# Designing a nanobody against a thioredoxin family protein

The target is a thioredoxin family protein from Bacillota.

Target sequence: MKEITYFYLKGCPYCRKADVLIERLIGENPHFADIPITKIEESENPEIAESYDYYYVPCLWIGQEKLHEGAPTKEQMRKALERALEE

Starting nanobody, numbered sequentially along the chain: DVQLVESGGGSVQAGGSLRLSCAASGKTFSIYMMGWFRQAPGKEREGVAAGYRKYPDTYYADSVKGRFTVSLDNAENTVYLQMNSLKPEDTALYYCAAGKRLSDGILEPYVYDYWGQGTQVTVSS

Structure prediction before any mutation:
């Protein structure tokens, strides 16, 4: 399985929604709990965030592959987690 | 360390349209909110329209909903205000503002850190 890098901003309502959706998806499929997710708050880590090509948060990545950018739906978060389980 | 320069103001008849622009320069990566405020003579500065740079939500004063549209161009560090169906009550000095931190009160002047010099909009009846 692959590591997800997850850029967020403290106070962002869509980032809170993404957190809730991911927690709910883990409850529905325990295999998602094994996915390593590194959360990076972009305003405290501007040099790291600037090295990735995105504008909106939440933004999810596997290496250089962008999984999601912007306001999330449950299906979008599920697809991102499923992508991390693929080979 | 951020500079804001407005343009696009002018005089127009009631019912007309204007488009304001505000270009940001300097340490713009630190900016998370941008918006437009206005101040008529003898009145307090009030929020008109604003948005977040990091997600696409926009907010409007009730008096301008349906007539004004704010948009942000992150690649050009520019915020726009399209003003349609202008009324004499819209006459004011319009200011661009930028904020370094997210706030729920995006239409409140006190949450903004940087301000432009303003551009005059005059709407005659």
């Amino acid at each position: 399985m692959k590591e997800i890098t997850y850029f967020y901003l403290k106070g962002c309502p869509y980032c809170r929604k993404a957190d809730v959706l991911i927690e709910r998806l883990i409850g529905e499929n325990p295999h998602f709990a094994d996915i390593p997710i590194t959360k990076i708050e972009e305003s405290e880590n501007p040099e790291i965030a600037e090295s990735y090509d995105y504008y909106y948060v939440p933004c999810l990545w596997i290496g250089q592959e962008k999984l999601h950018e912007g306001a999330p739906t449950k299906e979008q978060m599920r697809k991102a987690l499923e992508r991390a389980l693929e080979e | 360390d951020v500079q804001l320069v407005e343009s696009g103001g002018g005089s127009v008849q009631a019912g007309g349209s204007l488009r304001l622009s505000c270009a940001a320069s300097g340490k713009t990566f630190s900016i998370y909110m941008m918006g437009w405020f206005r101040q008529a003579p003898g009145k307090e500065r009030e929020g008109v329209a604003a948005g977040y740079r990091k997600y696409p939500d926009t907010y409007y004063a009730d008096s301008v909903k349906g007539r004004f549209t704010v948009s942000l161009d992150n690649a050009e560090n520019t915020v726009y205000l399209q003003m349609n169906s202008l009324k004499p009550e819209d006459t004011a000095l319009y200011y661009c503002a930028a904020g370094k931190r997210l706030s729920d009160g995006i239409l409140e002047p006190y949450v903004y850190d940087y301000w432009g010099q303003g551009t005059q909009v005059t709407v005659s009846s």

All structures and binding outcomes here are computational predictions, and none comes from an assay.

## D104F

The binder's Asp104, in CDR3, has no lasting contact with the target. Next to the parent sequence, here the starting nanobody, the D104F candidate is predicted to bind far worse and is dropped. It cannot be placed reliably on the target. The contacts do not explain this, though the aspartate may help shape its loop.

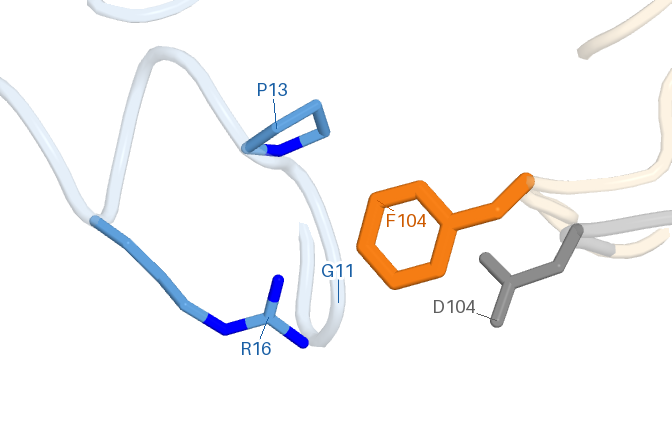
D104F near target Gly11, Pro13 and Arg16, with the old side chain in gray, the new one in orange and target residues in blue. Dashes in these pictures mark polar contacts in a single prediction; the text counts only contacts that most of the models share.

## F29L

Phe29, in the binder's CDR1, just grazes target Glu50. F29L is expected to lower affinity, so phenylalanine stays. The candidate has no dependable binding position. Leucine is also hydrophobic, which suggests that the ring's size or shape matters more than its light contact implies.

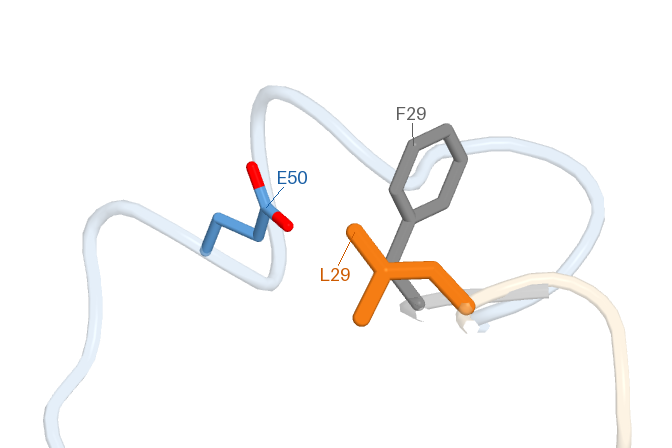
F29L beside target Glu50.

## R53Q/Y55H/D57G

In the binder's CDR2, Arg53 brushes target Tyr55 and Tyr56. The binder's own Tyr55 lies against target Cys12, Pro13 and Tyr14, and its Asp57 both touches and hydrogen-bonds to that Tyr14.

Carrying R53Q/Y55H/D57G, the binder forms a modelled interaction far weaker than that of the parent sequence, and the candidate is discarded. Its placement is uncertain. Histidine offers less nonpolar surface and glycine has no side chain to hydrogen-bond, but these effects cannot be separated.

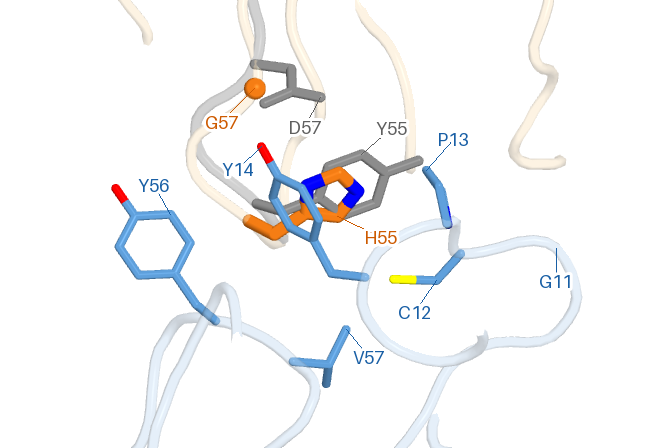
Y55H and D57G with target Cys12, Pro13, Tyr14 and Tyr56.

## K54L/L102F

The binder's Lys54, in CDR2, rests against target Leu9 and Glu42 and forms a salt bridge with the glutamate. It also hydrogen-bonds to the backbone of target Tyr55 and pairs backbone to backbone with target Val57. In CDR3, binder Leu102 meets target Leu9 and Gly11.

Engineered into the parent sequence, K54L/L102F greatly loosens predicted binding and is rejected. No trustworthy complex emerges. Leucine cannot make the salt bridge, a likely cost, and the bulkier Phe102 may add to it.

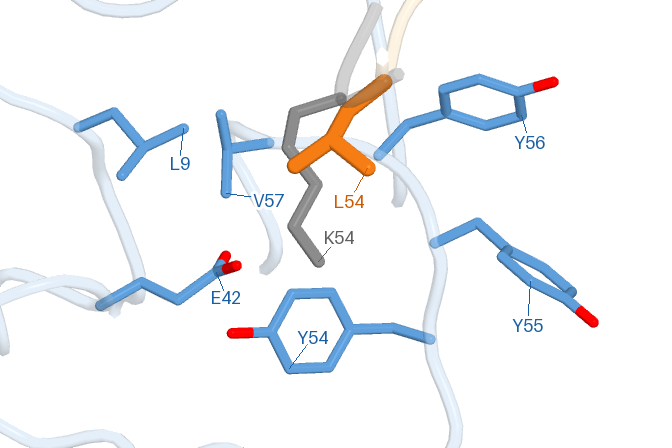
K54L with target Leu9, Glu42, Tyr55 and Val57.

## F29H/Y32S

Both replacements fall in the binder's CDR1, where Phe29 skims target Glu50 and Tyr32 leans on target Leu9 and Ser43. F29H/Y32S severely compromises computed affinity and is not kept. How the candidate would sit is unclear. Both new side chains are smaller and more polar, so lost nonpolar surface at either site could be responsible.

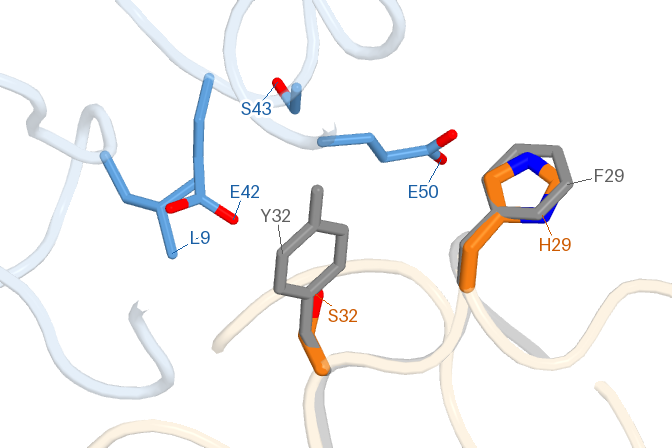
F29H and Y32S laid onto the parent's pose, near target Leu9, Glu42, Ser43 and Glu50.

## Y32K/Y55F/K100T

Binder Tyr32 touches target Leu9 and Ser43, binder Tyr55 covers target Cys12, Pro13 and Tyr14, and Lys100 in CDR3 has no stable partner. With Y32K/Y55F/K100T, predicted binding improves, and this candidate becomes the parent sequence.

Lys32 keeps the Leu9 contact and adds a salt bridge to target Glu42, which binder Phe29 now also touches. Phe55 covers the same patch without a hydroxyl, and Thr100 remains unengaged. Lysine plausibly suits this site because its hydrocarbon stem can meet leucine while its charged tip meets glutamate, but this candidate cannot assign the gain to any one replacement.

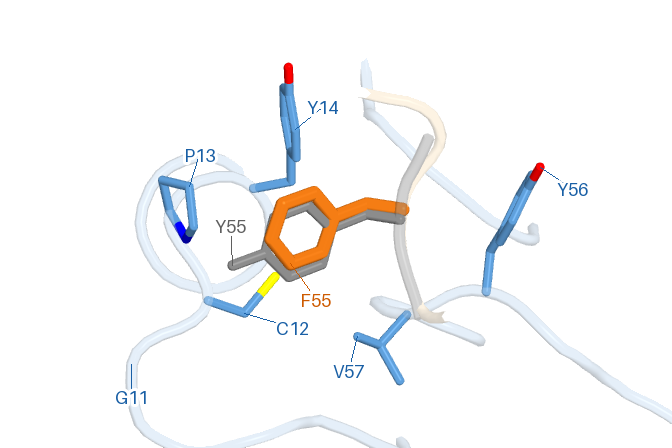
Y55F against target Cys12, Pro13 and Tyr14.

## R53W/D57F

Binder Arg53 lightly touches target Tyr55 and Tyr56, while binder Asp57 hydrogen-bonds to target Tyr14. Compared with the parent sequence, the R53W/D57F candidate is predicted to bind much worse and is set aside. It finds no convincing position. Phenylalanine cannot supply the aspartate's hydrogen bond, and the large new rings may also crowd CDR2.

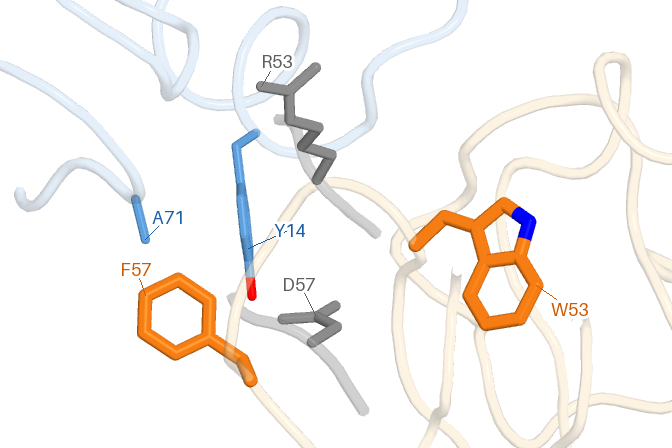
R53W and D57F with target Tyr14 and Ala71.

## R53T

Here binder Arg53, with its marginal contact to target Tyr55 and Tyr56, is replaced alone. R53T is expected to raise affinity and enters the parent sequence. Threonine touches the same tyrosines just as faintly, so the contacts do not account for the gain. A short, polar, branched side chain may support the CDR2 conformation better.

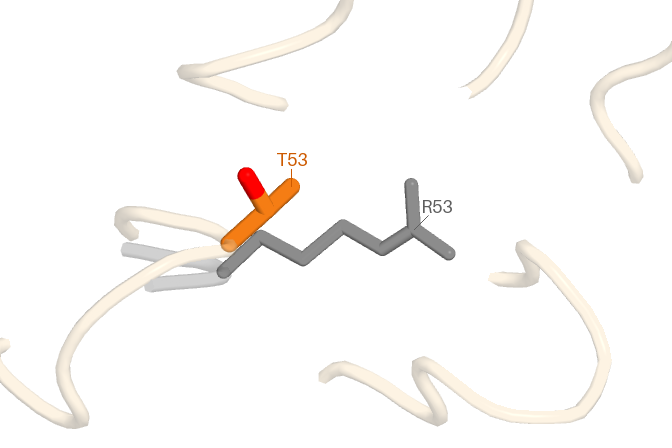
R53T, with no target residue close enough to be drawn.

## K32V

Binder Lys32 lies along target Leu9 and pairs with target Glu42. Carrying K32V, the binder forms a weaker predicted interaction than the parent sequence does, so lysine is retained.

Valine still reaches Leu9, but the salt bridge is gone, and binder Lys54 loses its hydrogen bond to the backbone of target Tyr55. This single replacement suggests that nonpolar contact does only part of the job at position 32, and that Lys32 may also help hold Lys54 in place.

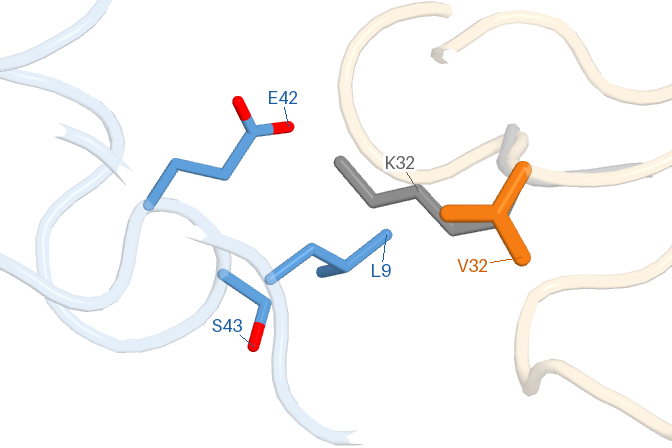
K32V with target Leu9, Glu42 and Ser43.

## F29E/K32W/P56G

In the current parent, binder Phe29 nestles against target Glu42, Pro46, Ala49 and Glu50. Binder Lys32 meets target Leu9 and Glu42, and Pro56 in CDR2 rests on target Tyr56.

Introducing F29E/K32W/P56G sharply loosens modelled binding, and the parent sequence stands. The candidate has no well-defined binding mode. Glu29 would bring negative charge toward the target's glutamates, tryptophan cannot form the salt bridge, and glycine makes CDR2 more flexible. Any of these could contribute.

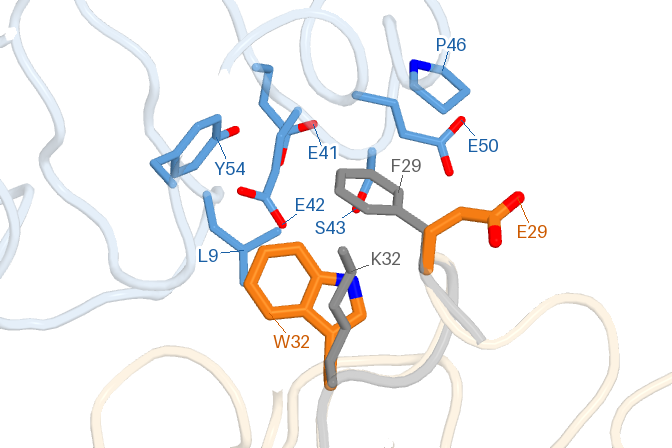
F29E and K32W superimposed on the parent's pose, near target Leu9, Glu42, Pro46 and Glu50.

## F55W/L102V

Binder Phe55 covers target Cys12, Pro13 and Tyr14, and binder Leu102 now touches target Leu9, Gly11 and Cys12. F55W/L102V boosts predicted affinity, giving a new parent sequence.

Trp55 lies over the same residues, while Val102 keeps Leu9 and Gly11 and gives up Cys12. The broader indole ring may cover this largely nonpolar patch more fully, with the shorter valine leaving it room. Neither replacement is tested alone, so the credit belongs to the pair.

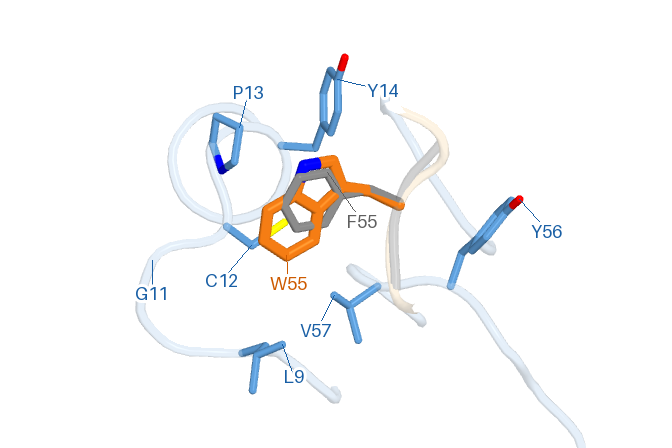
F55W with target Leu9, Cys12, Pro13 and Tyr14.

## T53I/P56F

Binder Thr53 grazes target Tyr55 and Tyr56, and binder Pro56 sits against the latter. With T53I/P56F, computed binding worsens, and neither replacement is kept.

Ile53 brushes only target Tyr56, which Phe56 also contacts. Binder Trp55 gains target Leu9, and the framework residue Asn74 gains a hydrogen bond to target Tyr56. However, binder Lys54 no longer lies snugly against target Glu42, and binder Val102 loses Leu9. A shift in CDR2, perhaps from losing proline's rigidity, may trade useful contacts for poorer ones.

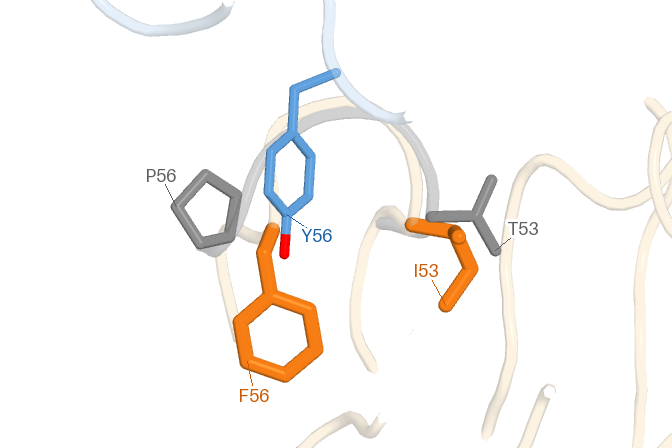
T53I and P56F near target Tyr56.

## K32Y/P56L/V102Y

Binder Lys32 engages target Leu9 and Glu42, binder Pro56 meets target Tyr56, and binder Val102 touches target Leu9 and Gly11. Next to the parent sequence, the K32Y/P56L/V102Y candidate is predicted to bind far worse and is abandoned.

Tyr32 returns to Leu9 and Ser43 without a salt bridge, Leu56 stays on Tyr56, and Tyr102 reaches only Gly11. Binder Phe29 loses target Pro46, and binder Lys54 loses its hydrogen bond to target Tyr55, as it does with K32V. New contacts from binder Trp55 to Leu9 and from binder Asn74 to Tyr56, including a hydrogen bond, apparently cannot compensate.

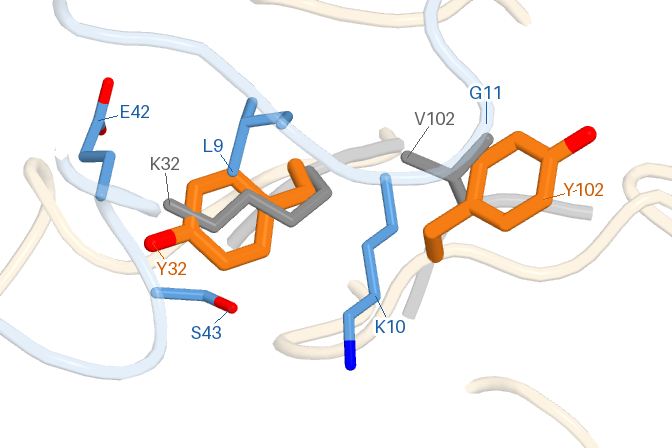
K32Y and V102Y with target Leu9, Gly11, Glu42 and Ser43.

## K54I

Binder Lys54 contacts target Leu9, forms a salt bridge with target Glu42, and hydrogen-bonds to the target backbone at Tyr55 and Val57. K54I is expected to lower affinity drastically, so lysine remains. The candidate cannot be positioned with any certainty. Isoleucine, like leucine earlier, is nonpolar and lacks lysine's reach, which points to the charged amino group as a key part of this anchor.

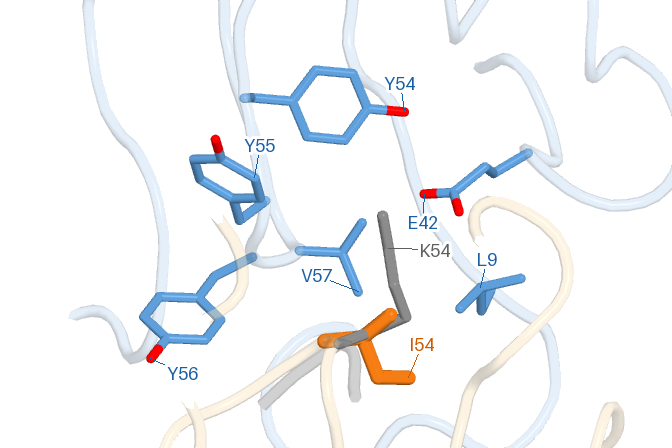
K54I with target Leu9, Glu42, Tyr55 and Val57.

## P56R/D57L/V102Y

Binder Pro56 touches target Tyr56, binder Asp57 hydrogen-bonds to target Tyr14, and binder Val102 meets target Leu9 and Gly11. Carrying P56R/D57L/V102Y, the binder forms a much weaker modelled interaction, and the parent sequence is unchanged.

Arg56 keeps Tyr56, Leu57 touches target Pro13 and Tyr14 without the hydrogen bond, and Tyr102 again misses Leu9. Binder Thr53 and Lys54 settle against target Tyr55, with the threonine adding a hydrogen bond, while binder Phe29 loses target Pro46. The added contacts seem to be poor substitutes for those lost.

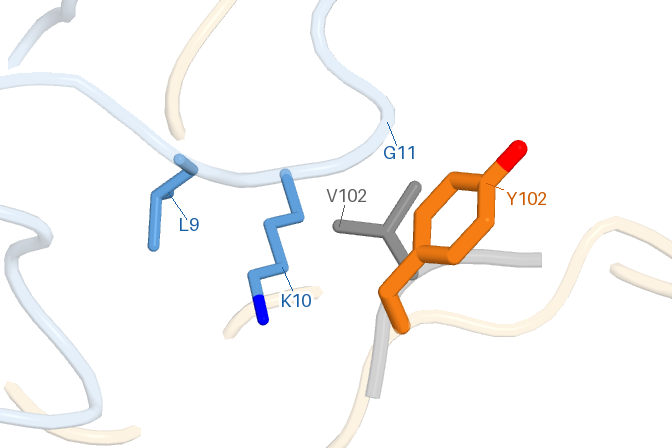
V102Y beside target Leu9, Lys10 and Gly11.

## F29V/V102L

Binder Phe29 spans target Glu42, Pro46, Ala49 and Glu50, while binder Val102 contacts target Leu9 and Gly11. Built into the parent sequence, F29V/V102L greatly loosens predicted binding and is not adopted.

Val29 only skims Glu50, Leu102 keeps Leu9 alone, and binder Lys32 slips off Leu9. Leucine occupies position 102 in earlier parents, so the shrunken side chain at 29 is the likelier cause, although leucine may fit less well alongside Trp55.

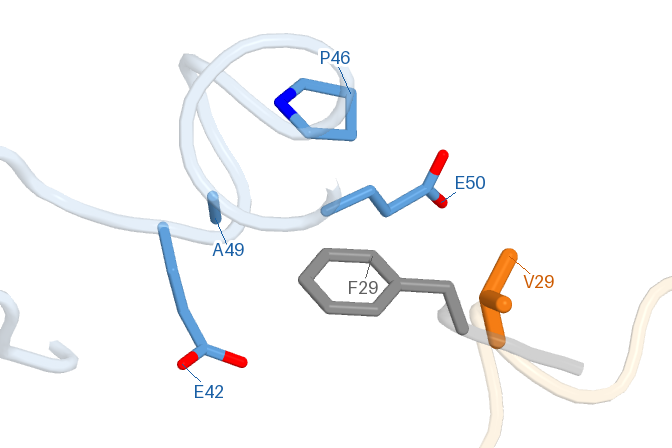
F29V with target Glu42, Pro46, Ala49 and Glu50.

## T53S/K54I

Binder Thr53 lightly contacts target Tyr55 and Tyr56, and its neighbor Lys54 engages target Leu9, Glu42 and the backbone at Tyr55 and Val57. T53S/K54I severely compromises computed affinity and is discarded. No credible arrangement with the target appears. K54I alone has the same effect, so we learn little about serine except that it offers no rescue.

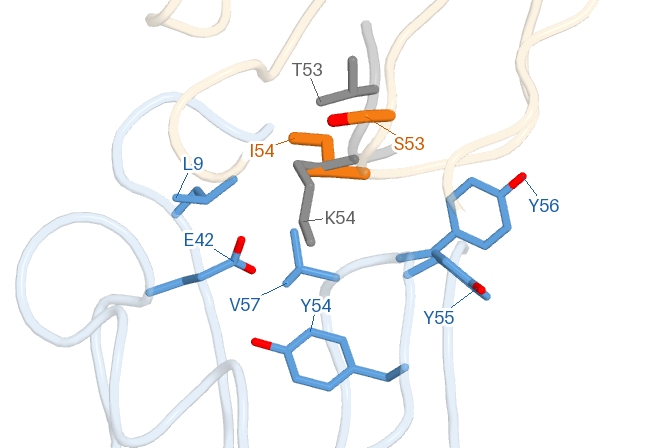
T53S and K54I with target Leu9, Glu42, Tyr55 and Val57.

## D57H

Binder Asp57 lies against target Tyr14 and hydrogen-bonds to it. With D57H, predicted binding worsens greatly, and aspartate stays. Histidine still touches Tyr14 but makes no hydrogen bond. As Leu57 also suggests, touching the tyrosine is probably not enough, and the compact carboxylate appears to supply the geometry the bond needs.

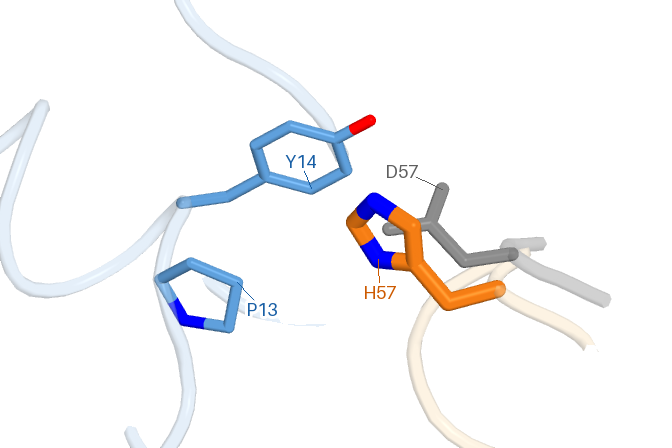
D57H with target Pro13 and Tyr14.

## The best design

The best design is the parent sequence established by F55W/L102V: DVQLVESGGGSVQAGGSLRLSCAASGKTFSIKMMGWFRQAPGKEREGVAAGYTKWPDTYYADSVKGRFTVSLDNAENTVYLQMNSLKPEDTALYYCAAGTRVSDGILEPYVYDYWGQGTQVTVSS

It differs from the start by Y32K/R53T/Y55W/K100T/L102V. It is predicted to bind far better, and its interface is modelled with confidence.

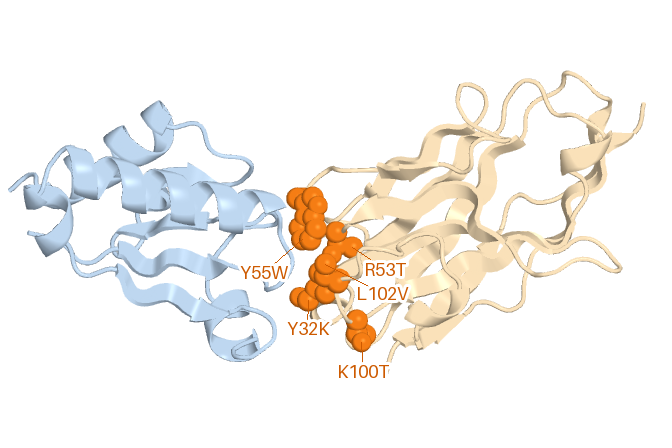
The final complex, with the target in pale blue, the binder in pale orange and side chains that differ from the start as orange spheres.

## What this target wants from a binder

The predictions favor lysines at binder positions 32 and 54, each laying its stem against target Leu9 and pairing its charge with target Glu42. Lys54 also ties CDR2 to the target backbone at Tyr55 and Val57. At binder position 57 they favor aspartate, hydrogen-bonded to target Tyr14.

Aromatic side chains carry much of the remaining interface: binder Phe29 against target Glu42, Pro46, Ala49 and Glu50, and an aromatic at binder position 55 over target Cys12, Pro13 and Tyr14. The best combination pairs Trp55 with a compact Val102 beside target Leu9 and Gly11. Binder Pro56 rests on target Tyr56, and framework Asn74 on target Tyr55. Threonine is preferred to arginine at binder position 53 despite making little contact.

The predictions disfavor nonpolar substitutes for either lysine, smaller or polar residues at 29, and loss of the hydrogen bond at 57. Candidates that replace Pro56 or put an aromatic at 102 also fare poorly, though these replacements are seen only in combinations. Finally, D104F cautions that a residue with no lasting target contact is not necessarily free to change.